Sequence edits in a minibinder against a Bacillales protein adenylyltransferase

The target is a protein adenylyltransferase from Bacillales, or possibly one domain of it: MKRYNSEENDPYLLRQNLLGIQTYEQLEEAEALVFSIRAAELEQRGFHFPFTKEGFKSLHQHLFQDLYSFAGEFRDVQLMKGGTRFCQVEHLDLYSADLFCKLSKEPGWTTLEEAADRLAFFKSELNMLHPFREGNGRTTRIFIHAYARSKGLEWAYETIPREVYMEAMIESVIKSDSLKALFLETLDFM

The starting design is a minibinder of 64 residues: MSRLQRRGDYRANGRRFDTLLELARALFGVDRVEPDEEFAPNAFLVYEPDGSVYRVSEYSYARL

The predicted pose of the binder on its target:
């Protein structure tokens, strides 16, 4: 399909959620609850999952298995949000293969500046990939948190005010200066 | 009144639930979720089988 579907207020989600939810407000509330409980289960286990395309899909499946039948599956439609066009559906396979290949070859980082730069790169690239019908932001946040831990860093993303985080992610479509600054302020070597 | 206890309309496992708290308990277990309104209006506690307790708020969670 060449038409773009909006991730925000997507009627598909009201028709297809597993919980019979009929309003976007209730869907957002239920998603926050379900996501948080499933994320807590992963943290209790130490975030042990592979940092591959298959691991990213499995993470999404785990986080959203109670809410969406498409949990763990890459979309087959075009998406946009706020005028931003995400990866074209016909390019998802190649773009994701390239991105996870780069991630698999990433060396260890020796400074916070280097770590912040590389994490901002991968986080913004995963955001532009946007491979699921919904749940991309939350899945990417958990993935980047776990990935930083695998490189010896703790990321205190919960200390970032929501509005500041959202503004940095919107900016990252064009430039990553604010996102890098947020990482620099909230990363520490373990 | 927390959002966990406000009236809604949720379905799971062939049953209907009037609140998000009732839904959460049906999906995850009666003893798994408890409101924590003294901490924040929409906060809740999650109890894991190993005895761990997590505080969850709008978009974050933390082990206690």
């Amino acid at each position: 399909m060449k038409r773009y579907n909006s991730e925000e207020n997507d009627p598909y989600l009201l028709r297809q959620n597993l919980l019979g939810i009929q309003t976007y407000e209730q869907l957002e509330e239920a998603e926050a609850l379900v996501f948080s409980i499933r994320a807590a289960e992963l943290e209790q286990r130490g975030f042990h999952f592979p940092f591959t395309k298959e691991g990213f899909k499995s993470l999404h499946q785990h986080l959203f298995q109670d809410l969406y039948s498409f949990a763990g599956e890459f979309r087959d439609v075009q998406l946009m949000k706020g005028g931003t066009r995400f990866c074209q559906v016909e390019h998802l396979d190649l773009y994701s293969a390239d991105l996870f290949c780069k991630l698999s070859k990433e060396p260890g980082w020796t400074t916070l500046e280097e770590a912040a730069d590389r994490l901002a790169f991968f986080k913004s690239e995963l955001n532009m990939l946007h491979p699921f019908r919904e749940g991309n932001g939350r899945t990417t946040r958990i993935f980047i948190h776990a990935y930083a831990r695998s490189k010896g860093l703790e990321w205190a993303y919960e200390t970032i005010p929501r509005e500041v985080y959202m503004e940095a992610m919107i900016e990252s479509v064009i430039k990553s200066d604010s996102l890098k600054a947020l990482f620099l302020e909230t990363l520490d070597f373990m | 009144m927390s959002r966990l206890q406000r009236r809604g309309d949720y379905r799971a496992n062939g049953r209907r639930f009037d609140t998000l708290l009732e839904l959460a308990r049906a999906l995850f277990g009666v003893d798994r979720v408890e409101p924590d309104e003294e901490f924040a209006p929409n906060a809740f506690l999650v109890y894991e089988p190993d005895g761990s307790v997590y505080r969850v708020s709008e978009y974050s969670y933390a082990r206690l």

All structures and binding outcomes described here are computational estimates, and none has been measured.

The first candidate makes the edits R6K and L20Q in the starting design, which serves as the template until a better one replaces it. Binder R6 forms salt bridges from a loop to target E25 and E29, while L20, in the binder's helix, rests against target E29, A30 and L33. Predicted affinity falls sharply, and no reliable bound arrangement emerges. Glutamine may be too polar for this patch, or lysine may bridge the glutamates less well, but the two effects cannot be separated.

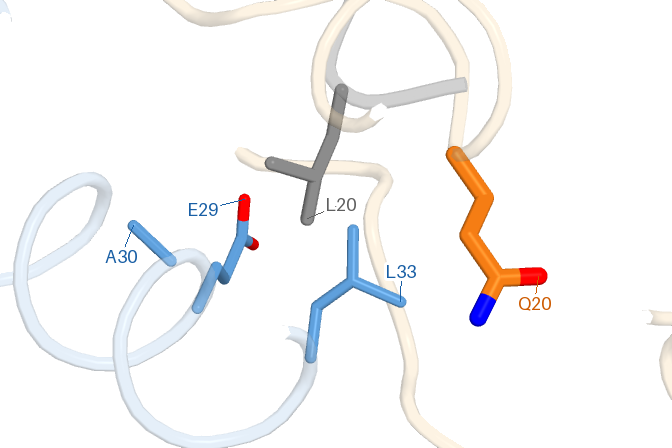
The L20Q edit beside target E29, A30 and L33, with the old side chain in gray, the new one in orange and target residues in blue. The close-ups each come from a single predicted structure, whose polar contacts are dashed; some don't hold up in repeat predictions, and the text doesn't count them.

The next candidate carries Y61W, in the binder's sixth strand, where tyrosine lies against target A39 and E43. The predicted effect is negative. The complex is too uncertain to assign new contacts, although the larger indole may fit poorly against the target helix.

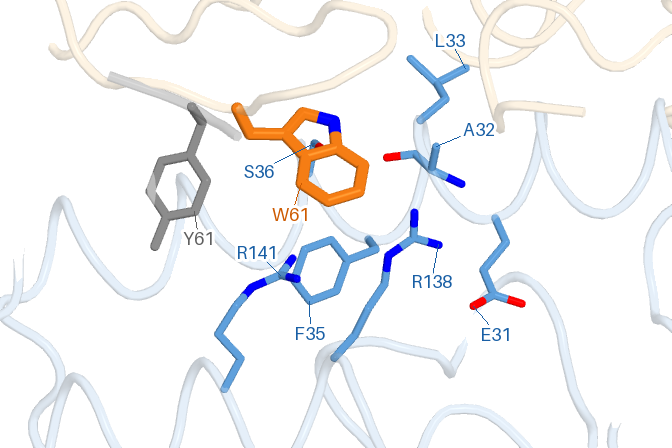
Y61W laid onto the earlier pose, with nearby target residues including F35, S36, R138 and R141.

Two loop edits, D9P and Y59K, are then combined. Binder D9 only grazes target L19, G20, I21 and Q26, whereas binder Y59 contacts target R162 and hydrogen-bonds through its backbone to R141. The candidate is inferior by the score and cannot be placed with confidence. Lysine could be repelled by the arginines, and proline could distort its own loop.

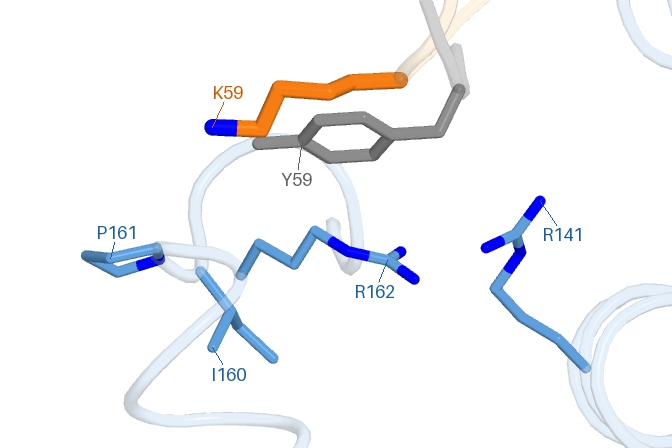
Y59K near target R141, I160, P161 and R162.

R6Y, tried alone, replaces the binder arginine that pairs with target E25 and E29. This edit is expected to hurt considerably. No dependable pose is obtained, but a neutral tyrosine cannot form salt bridges, which suggests that positive charge matters beside these glutamates.

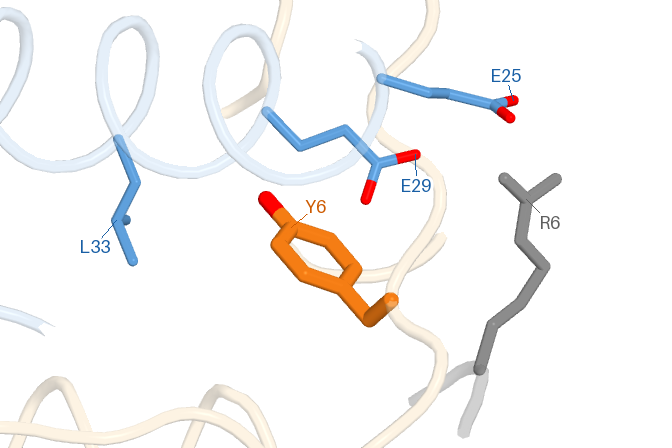
R6Y beside target E25, E29 and L33.

In the binder's first strand, R11E alters a residue whose backbone hydrogen-bonds to the backbone of target L19. The predicted effect is strongly negative, and the binding mode becomes uncertain. That contact does not explain the result, since glutamate offers the same backbone groups. The charge reversal may instead affect the binder's fold or its attraction to the acidic surface nearby.

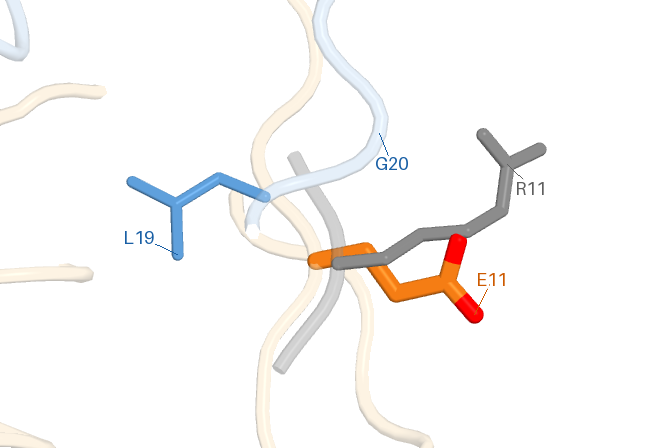
R11E laid onto the earlier pose, next to target L19 and G20.

Another candidate pairs L20F with Y54E. Binder L20 meets target E29, A30 and L33, and Y54, in the binder's fifth strand, covers target A40, E43 and Q44 and hydrogen-bonds to the Q44 backbone. By the score it is far inferior, with no trustworthy model of the complex. Phenylalanine might crowd its site, while glutamate would give up a ring and bring negative charge toward target E43.

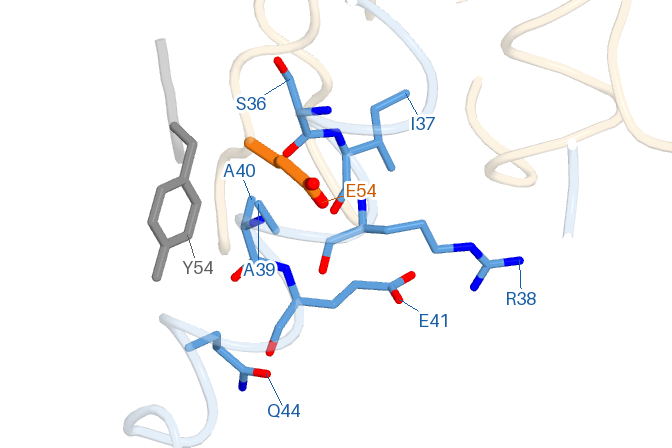
Y54E laid onto the earlier pose, with target residues including A40, E41 and Q44.

Y61E puts an acid in place of the binder tyrosine that touches target A39 and E43. Predicted affinity falls. The placement of the glutamate is unresolved, but loss of aromatic packing and repulsion from target E43 are both plausible causes.

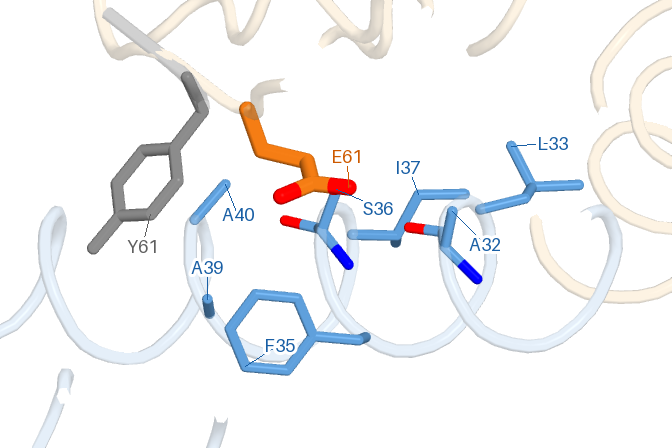
Y61E laid onto the earlier pose, with target residues including S36, A39 and A40.

R3M, G8S and Y61K are introduced together. Binder R3, in a loop, lies against target E29 and forms a salt bridge with it, binder G8 brushes target Q26, and binder Y61 sits on target A39 and E43. The combination is expected to hurt badly and yields no convincing pose. It removes both a charge pair and an aromatic contact, and may restrict a flexible loop, so no single edit can be blamed.

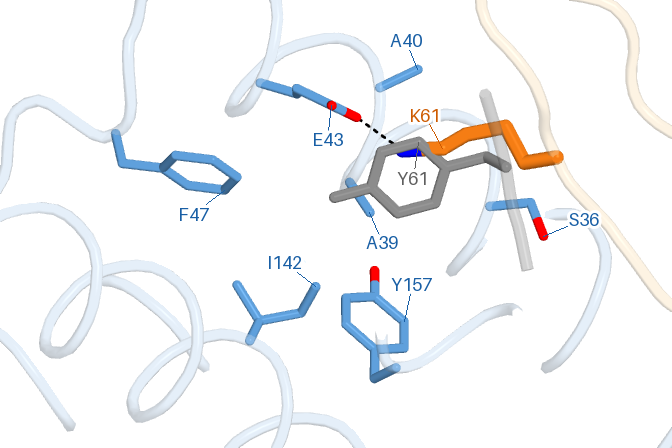
Y61K among target residues including S36, A39, A40 and E43.

The following candidate combines R3D with F28W. Binder R3 pairs with target E29, and F28, in the binder's helix, nestles among target V34, I37, R38 and D66. The predicted effect is negative, and the new contacts cannot be defined. Aspartate would presumably face a like charge, and tryptophan may be too large for its site.

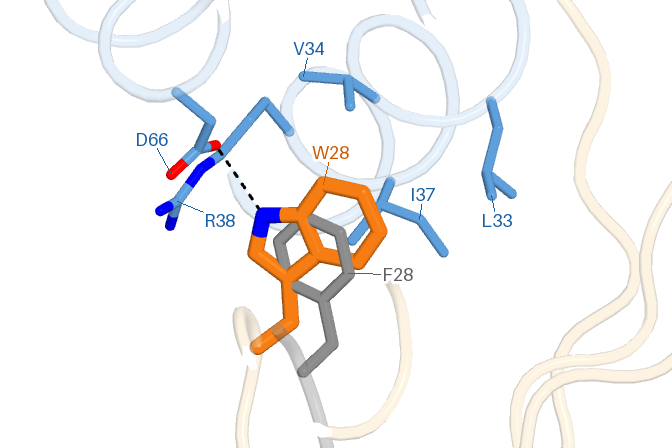
F28W with target L33, V34, I37, R38 and D66.

N42D, F44Y and Y59F are next applied to the starting design. Binder N42 is a loop residue without a stable target contact, F44 in the binder's fourth strand touches target L33, and binder Y59 meets target R141 and R162. Predicted affinity rises sharply, and this candidate becomes the template. Binder D42 forms a salt bridge with target R162, binder Y44 stays on target L33, and binder F59 settles among target R141, Y157, R162 and Y165. The salt bridge from binder R3 to target E29 is lost. The new charge pair and a ring that is easier to bury without its hydroxyl may both contribute, although no edit is tested alone.

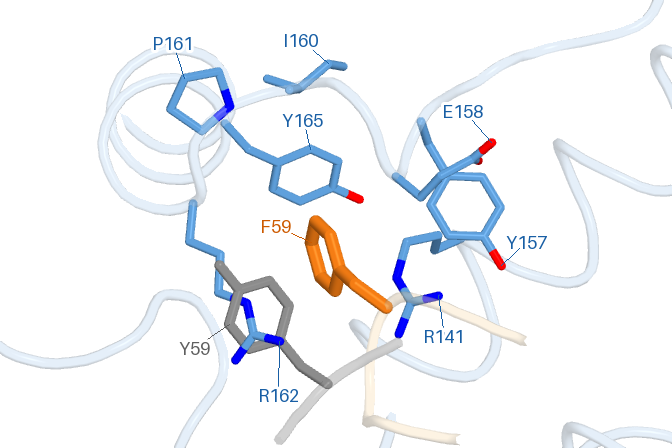
Y59F among target residues including R141, Y157, R162 and Y165.

On this template, Q5N shortens a loop side chain and S52T adds a methyl group in the fifth strand. Neither original binder residue has a persistent contact with the target. The candidate is far superior by the score, and both edits are carried forward. The new residues also lack steady contacts, though binder E58 gains a salt bridge with target R141. Threonine favors strands and may steady this part of the binder, but contacts at the edited sites do not account for the gain.

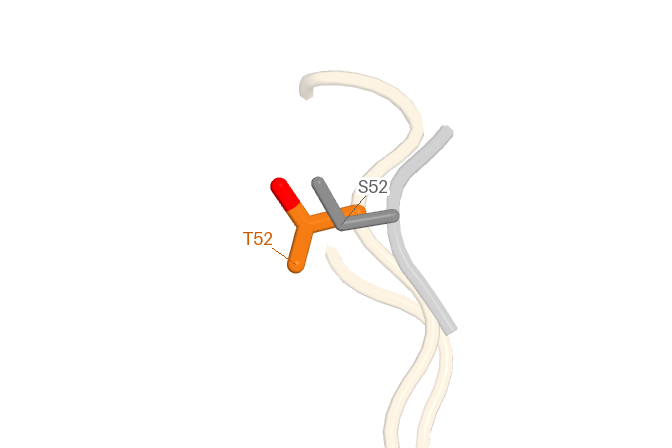
S52T, with no target residue close enough to be drawn.

F59D exchanges the binder ring now surrounded by target R141, Y157, E158, R162 and Y165 for a small acid. The predicted effect is large and negative. Binder D59 finds a salt bridge with target R138, but the ring's packing disappears. Among other rearrangements, the binder loses its D42 bridge to target R162 and its S57 backbone hydrogen bond to target S36. Despite its arginines, this site appears to prefer a nonpolar ring to a complementary charge.

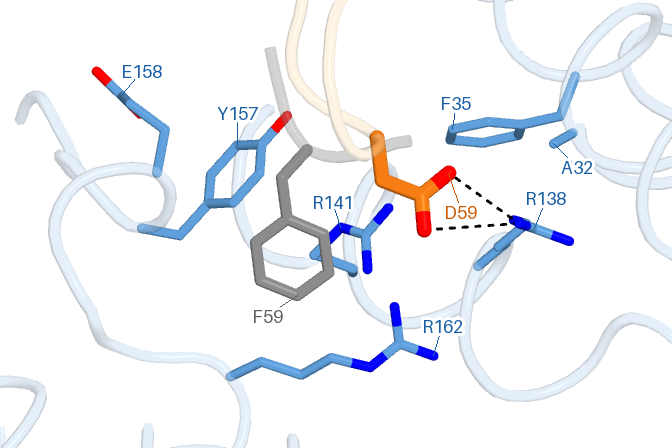
F59D with target residues including R138, R141, Y157 and R162.

P35L changes a residue in the binder's third strand that has no lasting contact with the target. The edit is expected to help, and it joins the template. Leucine makes no steady contact either, so the interface offers no direct explanation. One possibility is that replacing proline restores a backbone amide hydrogen and allows a more regular strand.

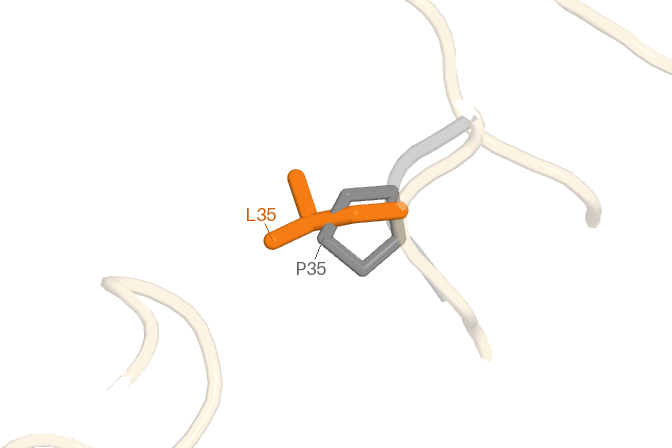
P35L, with no target residue near enough to appear.

A further candidate combines F59Y with Y61E. In the template, binder F59 contacts target R141, Y157, R162 and Y165, and binder Y61 lies along target A40, E43 and Q44. Predicted affinity falls. Binder Y59 only skims target R162, while binder E61 forms a salt bridge with target R141. The bridge from binder D42 to target R162 is lost, and binder E58 approaches the like charge of target E31. The hydroxyl may keep the ring out of its site, consistent with the sparser contacts of Y59 in the starting design, but Y61E is also unfavorable alone in that earlier setting.

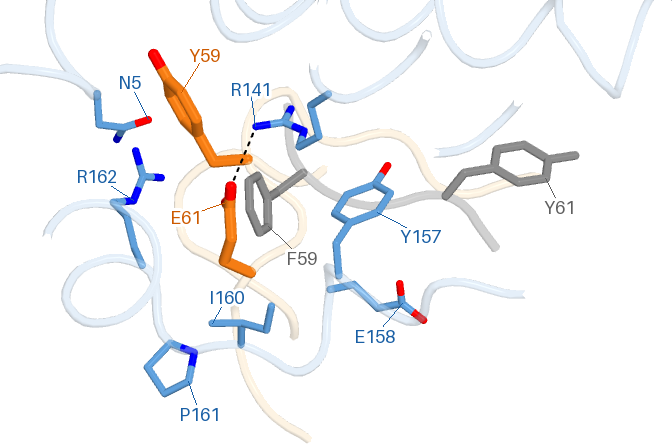
F59Y and Y61E with target residues including R141, Y157 and R162.

L20A trims the binder leucine that rests on target E29, A30 and L33. The candidate is markedly inferior by the score. Alanine scarcely reaches target L33, and new contacts from binder Y10 to target A30 and from binder A24 to target L33 evidently do not compensate. Leucine's size and nonpolar shape seem well matched here, a reading that also fits the candidates containing glutamine or phenylalanine, although each has a second edit.

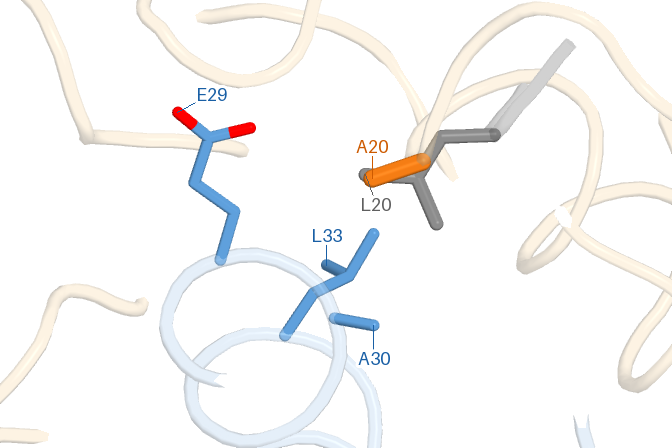
L20A beside target E29, A30 and L33.

R11E, E58R and Y61F are tried as a group. Binder R11 shares a backbone hydrogen bond with target L19, and binder Y61 covers target A40, E43 and Q44. The binder's loop residue E58 touches target F35 and hydrogen-bonds through its backbone to S36 and R141. Together the edits are expected to hurt substantially. In a shifted pose, binder E11 keeps the backbone bond, binder R58 pairs with target E28, and binder F61 lies on target S36 and A40. Salt bridges appear from binder R6 and R32 to target E25 and E41, respectively, but the links from binder D42 to target R162 and from binder S57 to target S36 vanish. The charge reversals may draw the binder into a poorer alignment, though their separate roles are unknown.

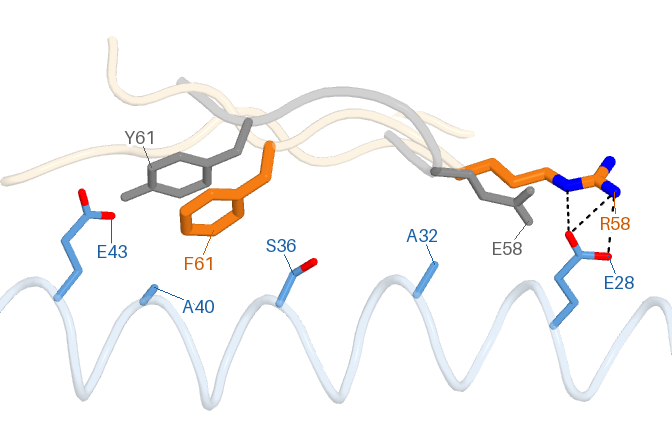
E58R and Y61F near target E28, A32, S36, A40 and E43, with the old binder laid onto the new pose.

F28W is then made alone, enlarging the binder ring that contacts target V34, I37 and R38. Predicted affinity falls steeply. Tryptophan touches target L33, V34, I37 and D66 and hydrogen-bonds to D66, and binder R6 gains a bridge to target E25. However, binder V33 leaves target L33, and binder S57 loses its backbone bond to target S36. The bulkier ring probably gains its contacts at the expense of the fit elsewhere.

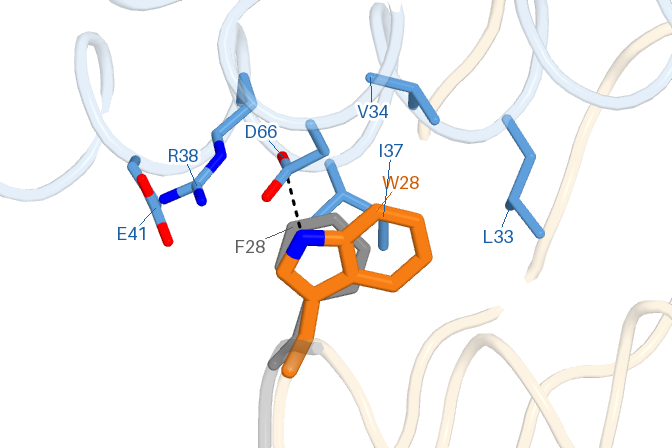
F28W among target L33, V34, I37, R38, E41 and D66.

The best design overall carries Q5N, P35L, N42D, F44Y, S52T and Y59F. It is far superior to the starting design by the score, and its interface is predicted with confidence. Its sequence is: MSRLNRRGDYRANGRRFDTLLELARALFGVDRVELDEEFAPDAYLVYEPDGTVYRVSEFSYARL

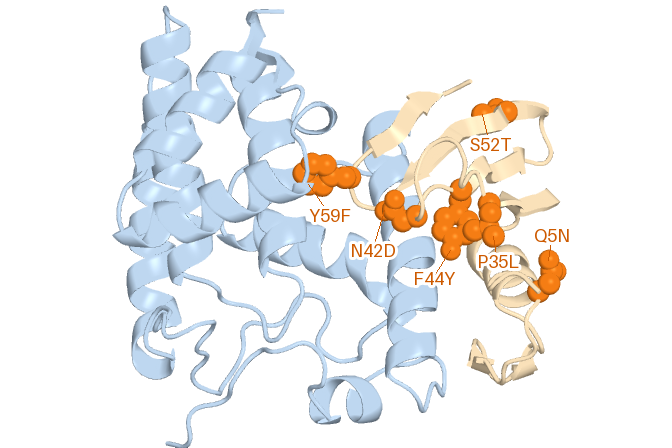
The final complex, with the target in pale blue, the binder in pale orange and the side chains that differ from the start as orange spheres.

The predictions favor a binder that covers the target helix from E29 to Q44 with closely fitted nonpolar and aromatic side chains. The clearest preferences are leucine at binder position 20, against target E29, A30 and L33, and phenylalanine at binder position 28, against target V34, I37 and R38. Binder V33, Y44, V46 and V56 extend this surface, and binder Y54 and Y61 lie near target A40 and Q44. Beside the helix, the favored combination is phenylalanine at binder position 59, among target R141, Y157, R162 and Y165, with aspartate at binder position 42 to pair with target R162.

The predictions also favor keeping binder R6 opposite target E29, binder R11 beside target L19, and the backbone hydrogen bonds from binder S57 and E58 to target S36. Away from the interface, residues suited to strands at binder positions 35 and 52 may give indirect support. The changes to avoid in the binder are shrinking L20, placing tryptophan at 28 or 61, removing the charge at 6, and introducing an acid at 11, 59 or 61. An added salt bridge or hydrogen bond is not expected to help when it comes at the cost of the existing packing and backbone contacts.